A nanobody against a halobacterial ArsR family regulator

The starting design was a nanobody (VHH) that sat with all three CDR loops against an ArsR family transcriptional regulator from Halobacteria, or possibly one domain of that protein. Everything said here about structures and binding was computed, and none of it was measured.

Target sequence: MGDSEDSDDERDDTGKFTEKYPASAFLDALRNLGGAAGTADVADEIGCPQRTAYHRLSNLRDDGQIDSRQVGGAMLWVVENGG

Starting nanobody: QVQLQESGGGLVQAGGSLKLSCTASGLTSDIIRLGWFRQIARKKREFVASIGLSTGYTNYLDSVKGRFIISRDDAKNTLYLQMNSLKPEDTAVYYCAAAVFGGGGGRSGGYVYWGQGTQVTVSS

Computed backbone of the complex, before any changes:
Amino acid sequence: MGDSEDSDDERDDTGKFTEKYPASAFLDALRNLGGAAGTADVADEIGCPQRTAYHRLSNLRDDGQIDSRQVGGAMLWVVENGG
Amino acid sequence: QVQLQESGGGLVQAGGSLKLSCTASGLTSDIIRLGWFRQIARKKREFVASIGLSTGYTNYLDSVKGRFIISRDDAKNTLYLQMNSLKPEDTAVYYCAAAVFGGGGGRSGGYVYWGQGTQVTVSS
Repeated sequence: MGDSEDSDDERDDTGKFTEKYPASAFLDALRNLGGAAGTADVADEIGCPQRTAYHRLSNLRDDGQIDSRQVGGAMLWVVENGG
Repeated sequence: QVQLQESGGGLVQAGGSLKLSCTASGLTSDIIRLGWFRQIARKKREFVASIGLSTGYTNYLDSVKGRFIISRDDAKNTLYLQMNSLKPEDTAVYYCAAAVFGGGGGRSGGYVYWGQGTQVTVSS
């Protein structure tokens, strides 16, 4: 099994790519965890590698959908309140 | 040091209401949620409700949705659980708890600080 662990996509039985870990699942995971969680918490909730969770959460942050901050040397991801 | 203390338990008739309080002190910056758990006799402790400290997001056990309301008064460092339409099945020791991030375990995970518990008894 030589597949790269950097790939978030899989092929289905027809050879078409499907998204194994859609970005929306990471936002839902944060909400289910109380709106704030560490990378390891989100990875555990999803069932994906921590590197995958970090990448997806970083993209959500760069898109403006969540924030992050350092707490005791660890990254904490925080959803914005919809107000 | 983190300290949690519940109050407000007691005996109540089915259909009645009760409001639990939990005073919290010494909360550290890695604590991200406060929650209520309950232990029904001869069963494992179960998650009841939680509130995110910075986000205000709430989560509820399905069987209490619409009947129980978790809330927090930041000025008093007090967590509340308003319990309405109580049923005999809600009889349990209720625990206030605080969760740190990074340990996994889903919405019930990371709870490492616990109060002593307060008994709620719902008579039919």

Residues are numbered sequentially along each chain, not by an antibody scheme. In CDR1, Ile32 rested on the target's Leu76, while Arg33 lay against its Leu33 and hydrogen-bonded to that residue's backbone. In CDR2, Thr55 hydrogen-bonded to the backbone of target Gly34 and touched Gly35, and Tyr57 covered target Arg31, Gly34, Gly35 and Val79. In CDR3, Phe101 met target Gly38, Val71, Ala74 and Leu76. A run of glycines followed, with Gly102 to Gly104 making backbone hydrogen bonds to the target's Asp41, and Gly105 to its Asp44. Each mutant was built on the best design so far, the current lead, and compared with it.

The mutant S29N+S54E+N59A was predicted to boost binding and became the current lead. Ser54 had only brushed the target, whereas Glu54 formed a salt bridge with Arg69 on a target strand. Ala59 settled against target Asn32, and Asn29 stayed as peripheral as the serine had been. The binder's Arg107 also gained a backbone hydrogen bond to target Glu45, while Phe101 lost touch with target Gly38. The charge pair was a plausible contributor, but this mutant could not separate the three changes.

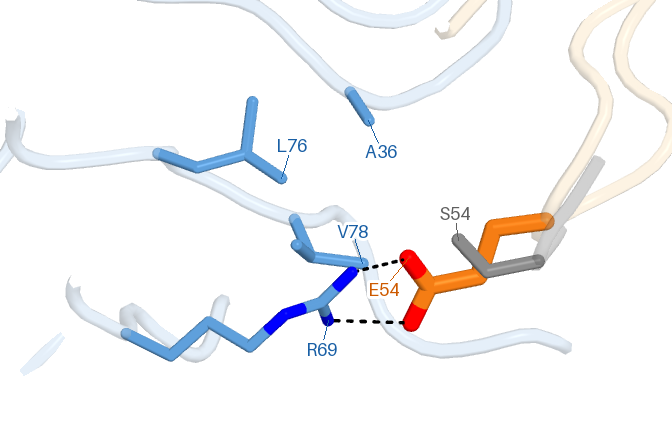
S54E beside target Ala36, Arg69, Leu76 and Val78, with the old side chain in gray, the new one in orange and target residues in blue. These views use one predicted model apiece and draw its polar contacts as dashes; the text counts only contacts that most of the models share.

G106R sharply diminished predicted binding and left no reliable pose. Gly106 had grazed the target's Leu33, Asp41, Asp44 and Glu45. Arginine might seem suited to those acids, but the loop may have needed glycine's small size or backbone freedom more.

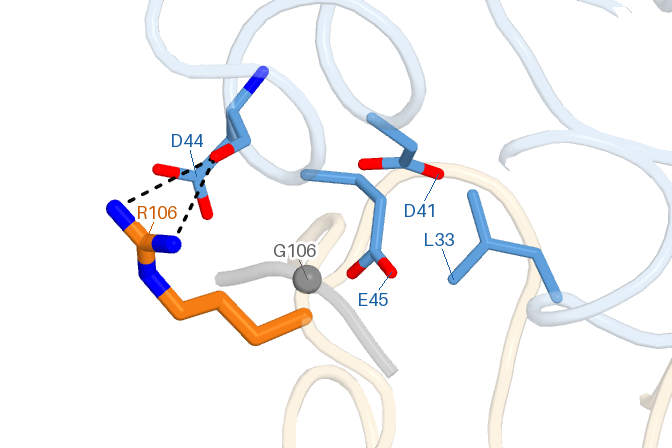
G106R with target Leu33, Asp41, Asp44 and Glu45.

With Y57R, predicted binding also fell steeply, and the nanobody could not be placed with confidence. The change removed a flat ring lying over the target's glycine loop and Val79, and may have brought positive charge too near its Arg31.

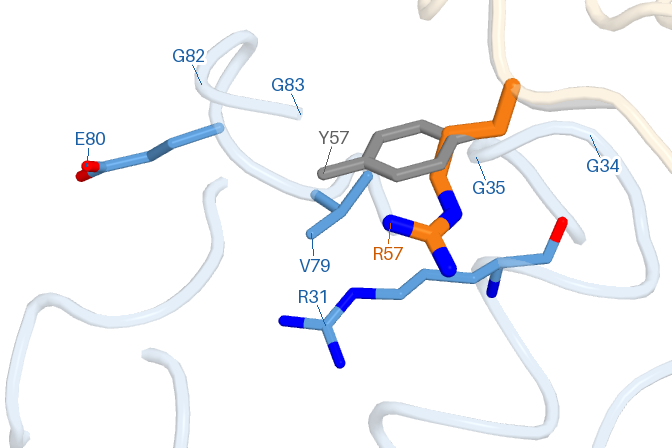
Y57R, laid onto the earlier pose, with target Arg31, Gly34, Gly35 and Val79.

G104L was predicted to diminish binding greatly, with no dependable complex. Gly104 had bonded to target Asp41 through its backbone, and a branched side chain probably hindered that close approach.

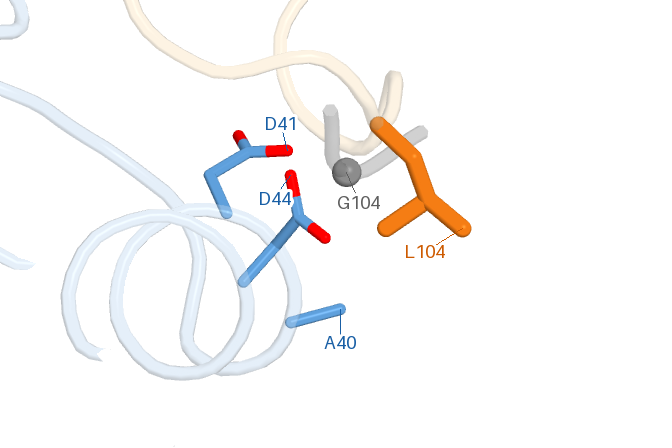
G104L with target Ala40, Asp41 and Asp44.

G103F was predicted to boost binding and was carried forward. Phe103 kept the glycine's backbone hydrogen bond to target Asp41 and added no contact, so the contacts did not explain the gain. One possibility is that replacing a glycine stiffened the loop in a useful shape.

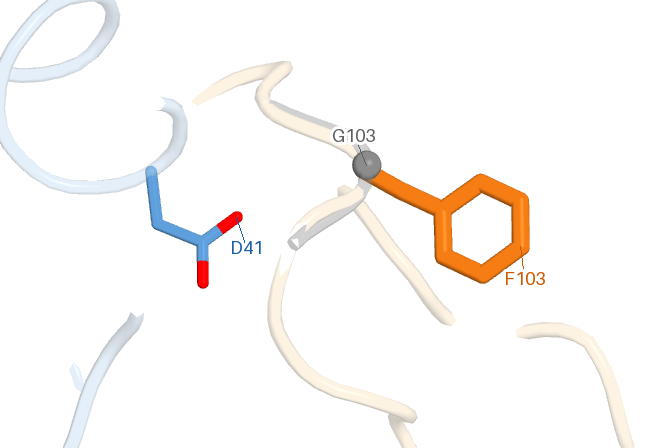
G103F with target Asp41.

For E54K+Y57R+G102I, the prediction was a large drop in binding and no trustworthy pose. Lysine reversed the charge that had paired with target Arg69, and isoleucine added bulk where the backbone had bonded to target Asp41. Y57R had been as damaging alone, so the cost of the other two remained unknown.

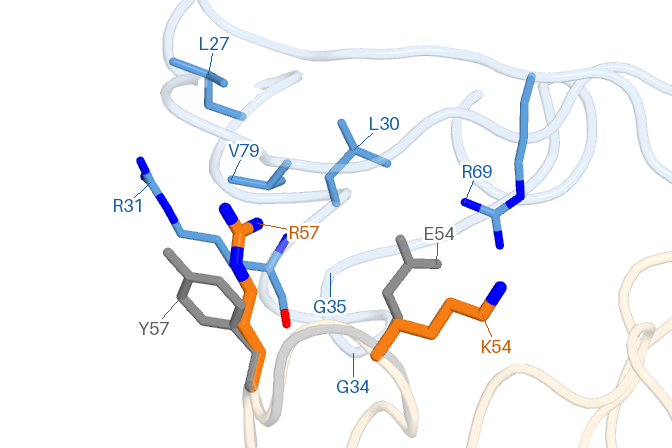
Y57R and E54K, laid onto the earlier pose, with target Arg31, Gly34, Gly35, Arg69 and Val79.

R33Y+G56D+A59P greatly diminished predicted binding and gave no settled complex. The binder's Arg33 had both packed against target Leu33 and bonded to its backbone, while Gly56 and Ala59 touched the target only lightly in this lead. Losing the arginine was a natural suspect, though an added acid or a proline could also have disturbed CDR2.

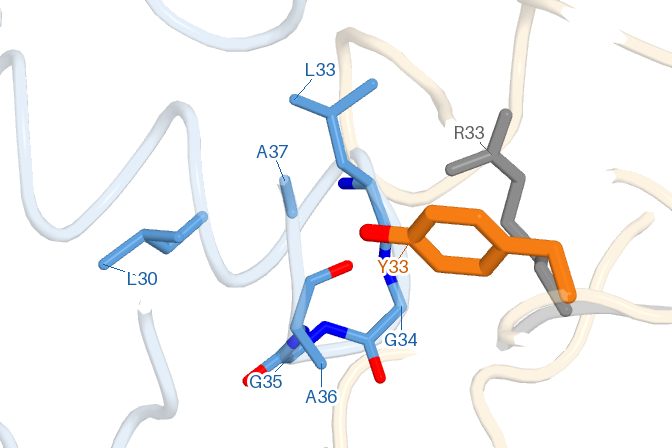
R33Y, laid onto the earlier pose, with target Leu33, Gly34, Gly35 and Ala36.

Y57R, now on the lead carrying Phe103, was again predicted to diminish binding severely, with no reliable pose. The improved CDR3 apparently could not make up for losing the ring over the target's Gly34 and Gly35.

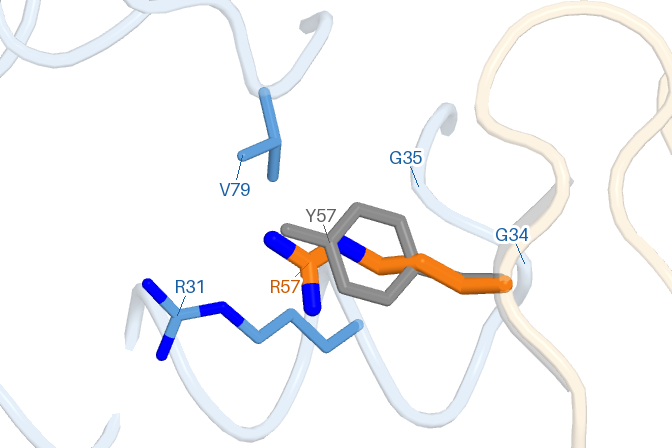
Y57R, laid onto the earlier pose, with target Arg31, Gly34, Gly35 and Val79.

F101V diminished predicted binding, though the nanobody stayed in place. Valine still reached the target's Val71, Ala74 and Leu76, but not Gly38. The smaller side chain probably covered this hydrophobic patch less fully.

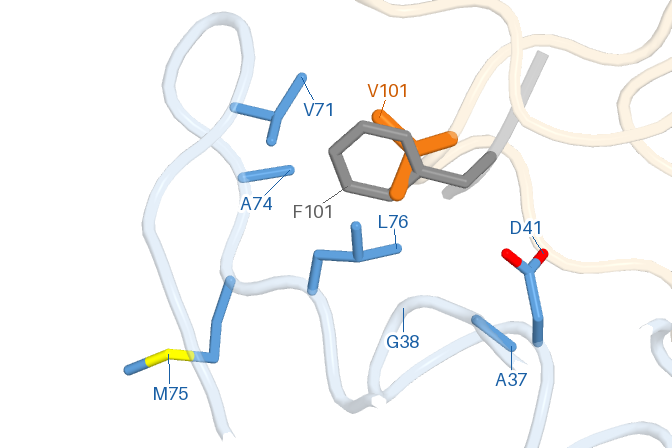
F101V with target Gly38, Val71, Ala74 and Leu76.

Predicted binding dropped sharply with G102E+G104F+G106D, and no convincing pose emerged. Gly102 and Gly104 had bonded to target Asp41, and Gly106 had lain near its Asp44 and Glu45. Charge repulsion from that acidic helix, crowding or lost flexibility could each have been responsible.

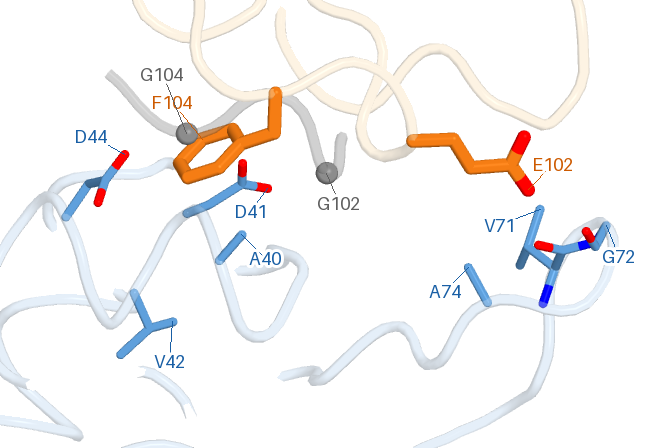
G104F and G102E, laid onto the earlier pose, with target Ala40, Asp41 and Asp44.

G52K+A59S+G106P was predicted to diminish binding heavily and left the placement uncertain. All three original residues had made only light contact, Gly52 with target Gly34. Lysine may have lacked room there, or proline may have distorted CDR3.

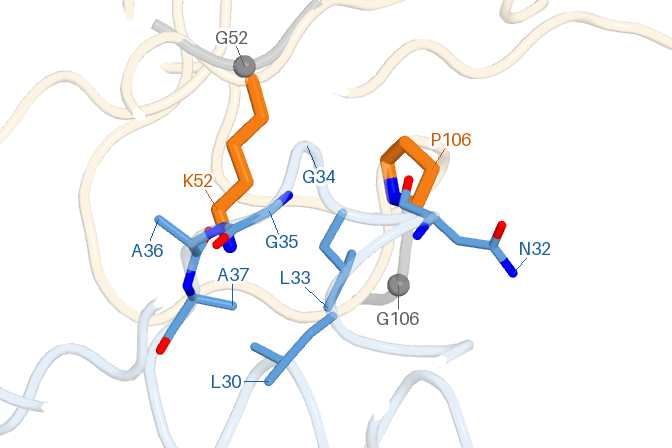
G106P and G52K, laid onto the earlier pose, with target Asn32, Leu33, Gly34 and Gly35.

Y57M brought a large loss of predicted binding and no credible complex. Methionine is uncharged, so repulsion from target Arg31 could not be the whole explanation at this position. Both it and arginine lack tyrosine's flat ring, which likely suited the exposed backbone of the target's glycines.

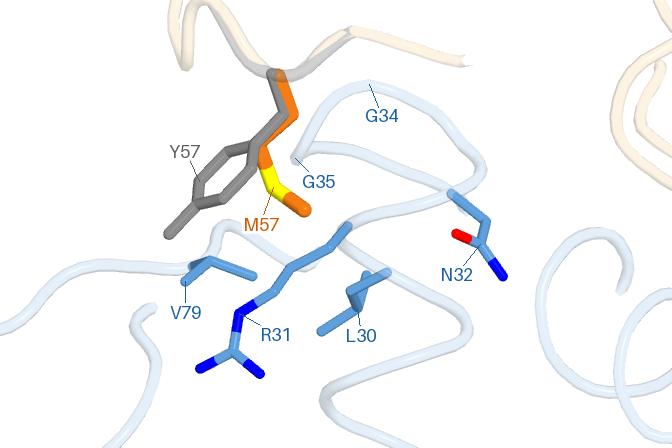
Y57M, laid onto the earlier pose, with target Arg31, Gly34, Gly35 and Val79.

D30T+Y57F+G104E was predicted to diminish binding drastically, again without a firm pose. Asp30 had only skimmed target Val71, and Phe57 kept the ring, but Glu104 put an acid where the loop had bonded to target Asp41. Since G104L had been harmful alone, the result did not show whether Tyr57 needed its hydroxyl.

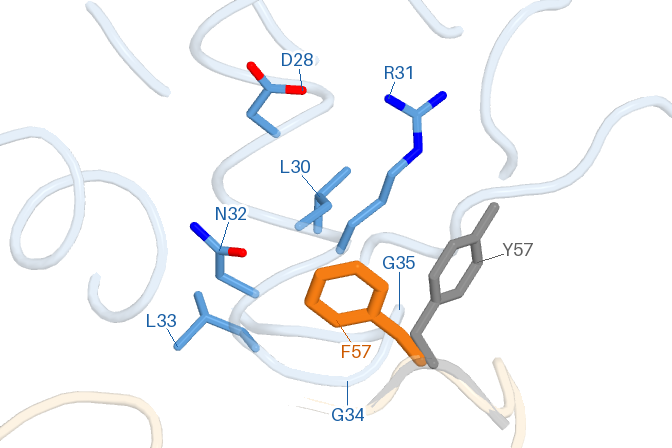
Y57F, laid onto the earlier pose, with target Arg31, Gly34 and Gly35.

T55Y boosted predicted binding and became the current lead. Tyrosine gave up threonine's hydrogen bond to target Gly34, but kept contact with Gly35 and extended to Val78. The binder's Tyr57 lost contact with target Gly35, while Arg107 now lay against target Asn32 and Glu45 and formed a salt bridge with the latter. Broader packing and the new charge pair seem to have outweighed the losses.

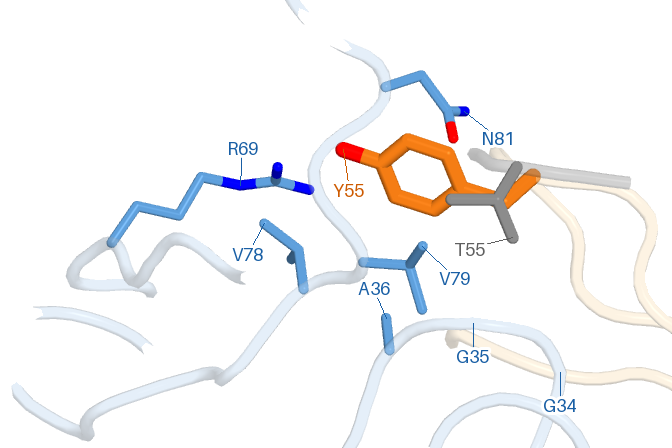
T55Y with target Gly34, Gly35 and Val78.

G52L was predicted to diminish binding greatly. Leucine reached target Ala36, but the nanobody shifted. Despite new hydrogen bonds from Arg33 and Tyr55, it lost their packing on target Leu33 and Gly35, respectively, and that of Ala59 on target Asn32. The glycine had probably left room for the target's loop to sit close.

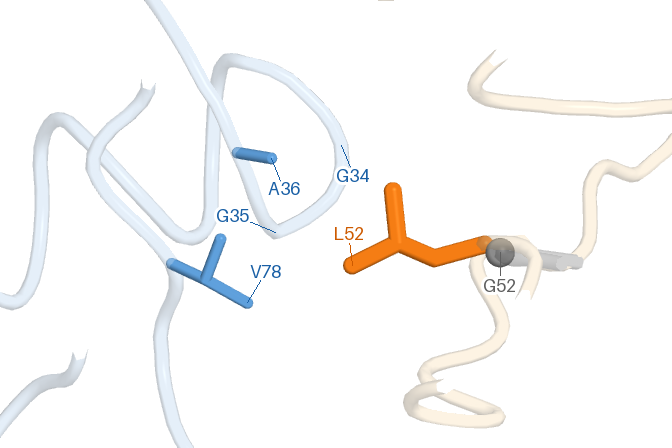
G52L, with the old binder laid onto the new pose, beside target Gly34, Gly35, Ala36 and Val78.

F103H left predicted binding essentially unchanged, so the lead kept Phe103. Histidine preserved the backbone bond to target Asp41, and Tyr55 picked up a contact with target Glu80. Either ring served, consistent with a position that bound through its backbone.

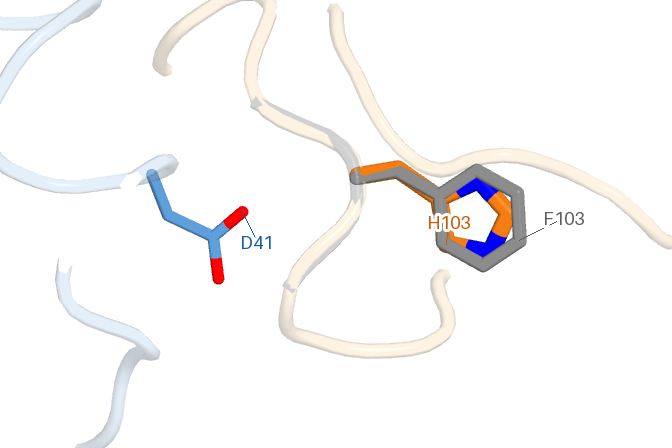
F103H with target Asp41.

E54S, a return to the starting residue, was predicted to diminish binding. Serine made no lasting contact in place of the salt bridge to target Arg69. Arg107 also lost its packing on target Glu45, and small packing gains by Tyr55 and Tyr57 did not compensate. This single change supported a real role for the glutamate in the modelled interface.

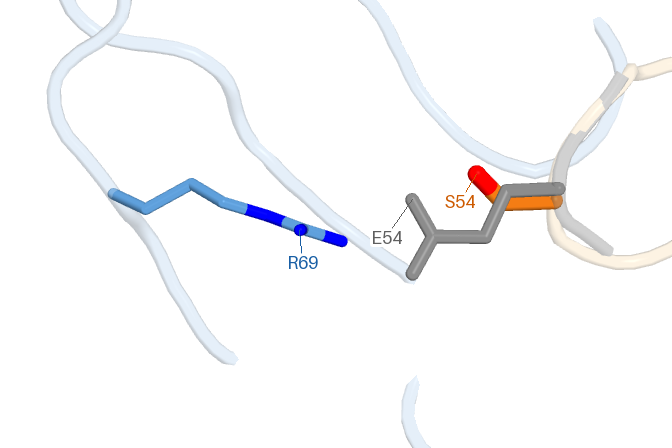
E54S with target Arg69.

With G105Y, predicted binding was greatly diminished. Tyrosine touched target Leu33 and Asp41 and hydrogen-bonded to Glu45, but the glycine's backbone bond to target Asp44 was gone. The pose shifted, and the binder's Arg33, Tyr55 and Ala59 lost the same packing as with G52L. The ring probably fitted only by displacing the nanobody.

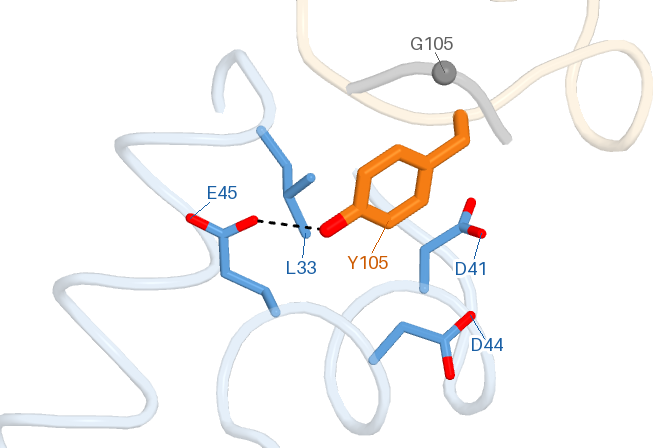
G105Y, with the old binder laid onto the new pose, beside target Leu33, Asp41, Asp44 and Glu45.

G52L+Y57W+G102K was predicted to diminish binding severely. Trp57 kept tyrosine's partners and spread to target Gly35, Asn81 and Gly82, but Lys102 held no stable contact where glycine had bonded to target Asp41. Leu52 again met target Ala36 in a shifted pose, with the same packing losses as before, so tryptophan's own effect remained unknown.

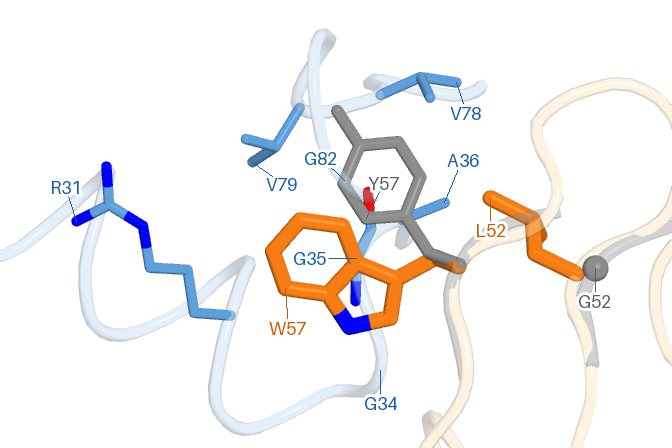
Y57W and G52L, with the old binder laid onto the new pose, beside target Arg31, Gly34, Gly35, Ala36 and Val79.

The best design overall was the lead carrying S29N+S54E+T55Y+N59A+G103F. It had a confidently modelled interface and was predicted to bind far better than the starting nanobody.

Final nanobody: QVQLQESGGGLVQAGGSLKLSCTASGLTNDIIRLGWFRQIARKKREFVASIGLEYGYTAYLDSVKGRFIISRDDAKNTLYLQMNSLKPEDTAVYYCAAAVFGFGGGRSGGYVYWGQGTQVTVSS

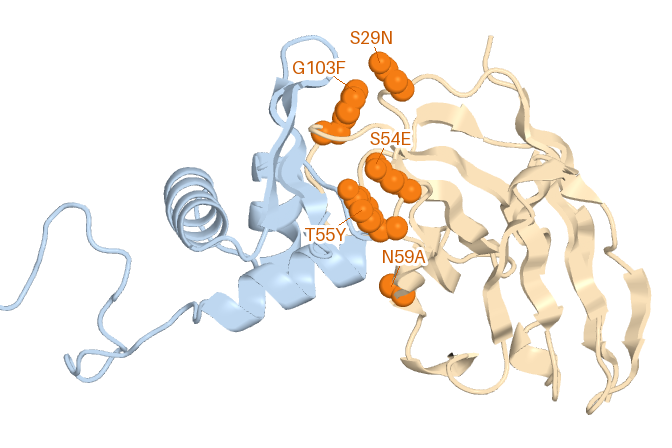
The final complex, with the target in pale blue, the binder in pale orange and side chains that differ from the start as orange spheres.

The predictions favored tyrosines at binder positions 55 and 57 over the target's Gly34–Gly35 loop and Val78–Val79, and a large hydrophobic residue, Phe101, on its Val71, Ala74 and Leu76. They favored an acid at binder position 54 facing target Arg69. The best design also kept Ile32 on target Ala36 and Leu76, Arg33 on target Leu33, Ala59 on target Asn32 and Arg107 paired with target Glu45, though none of these was varied alone.

Along the target's acidic helix, the predictions favored backbone hydrogen bonds from CDR3 to Asp41 and Asp44, with phenylalanine or histidine at binder position 103 and glycines at 104 to 106. Gly102 was changed only in combination, always with a large predicted loss. They disfavored bulk at binder positions 52 and 104 to 106, even when it added contacts, as well as a flexible chain in place of Tyr57 and a smaller residue in place of Phe101.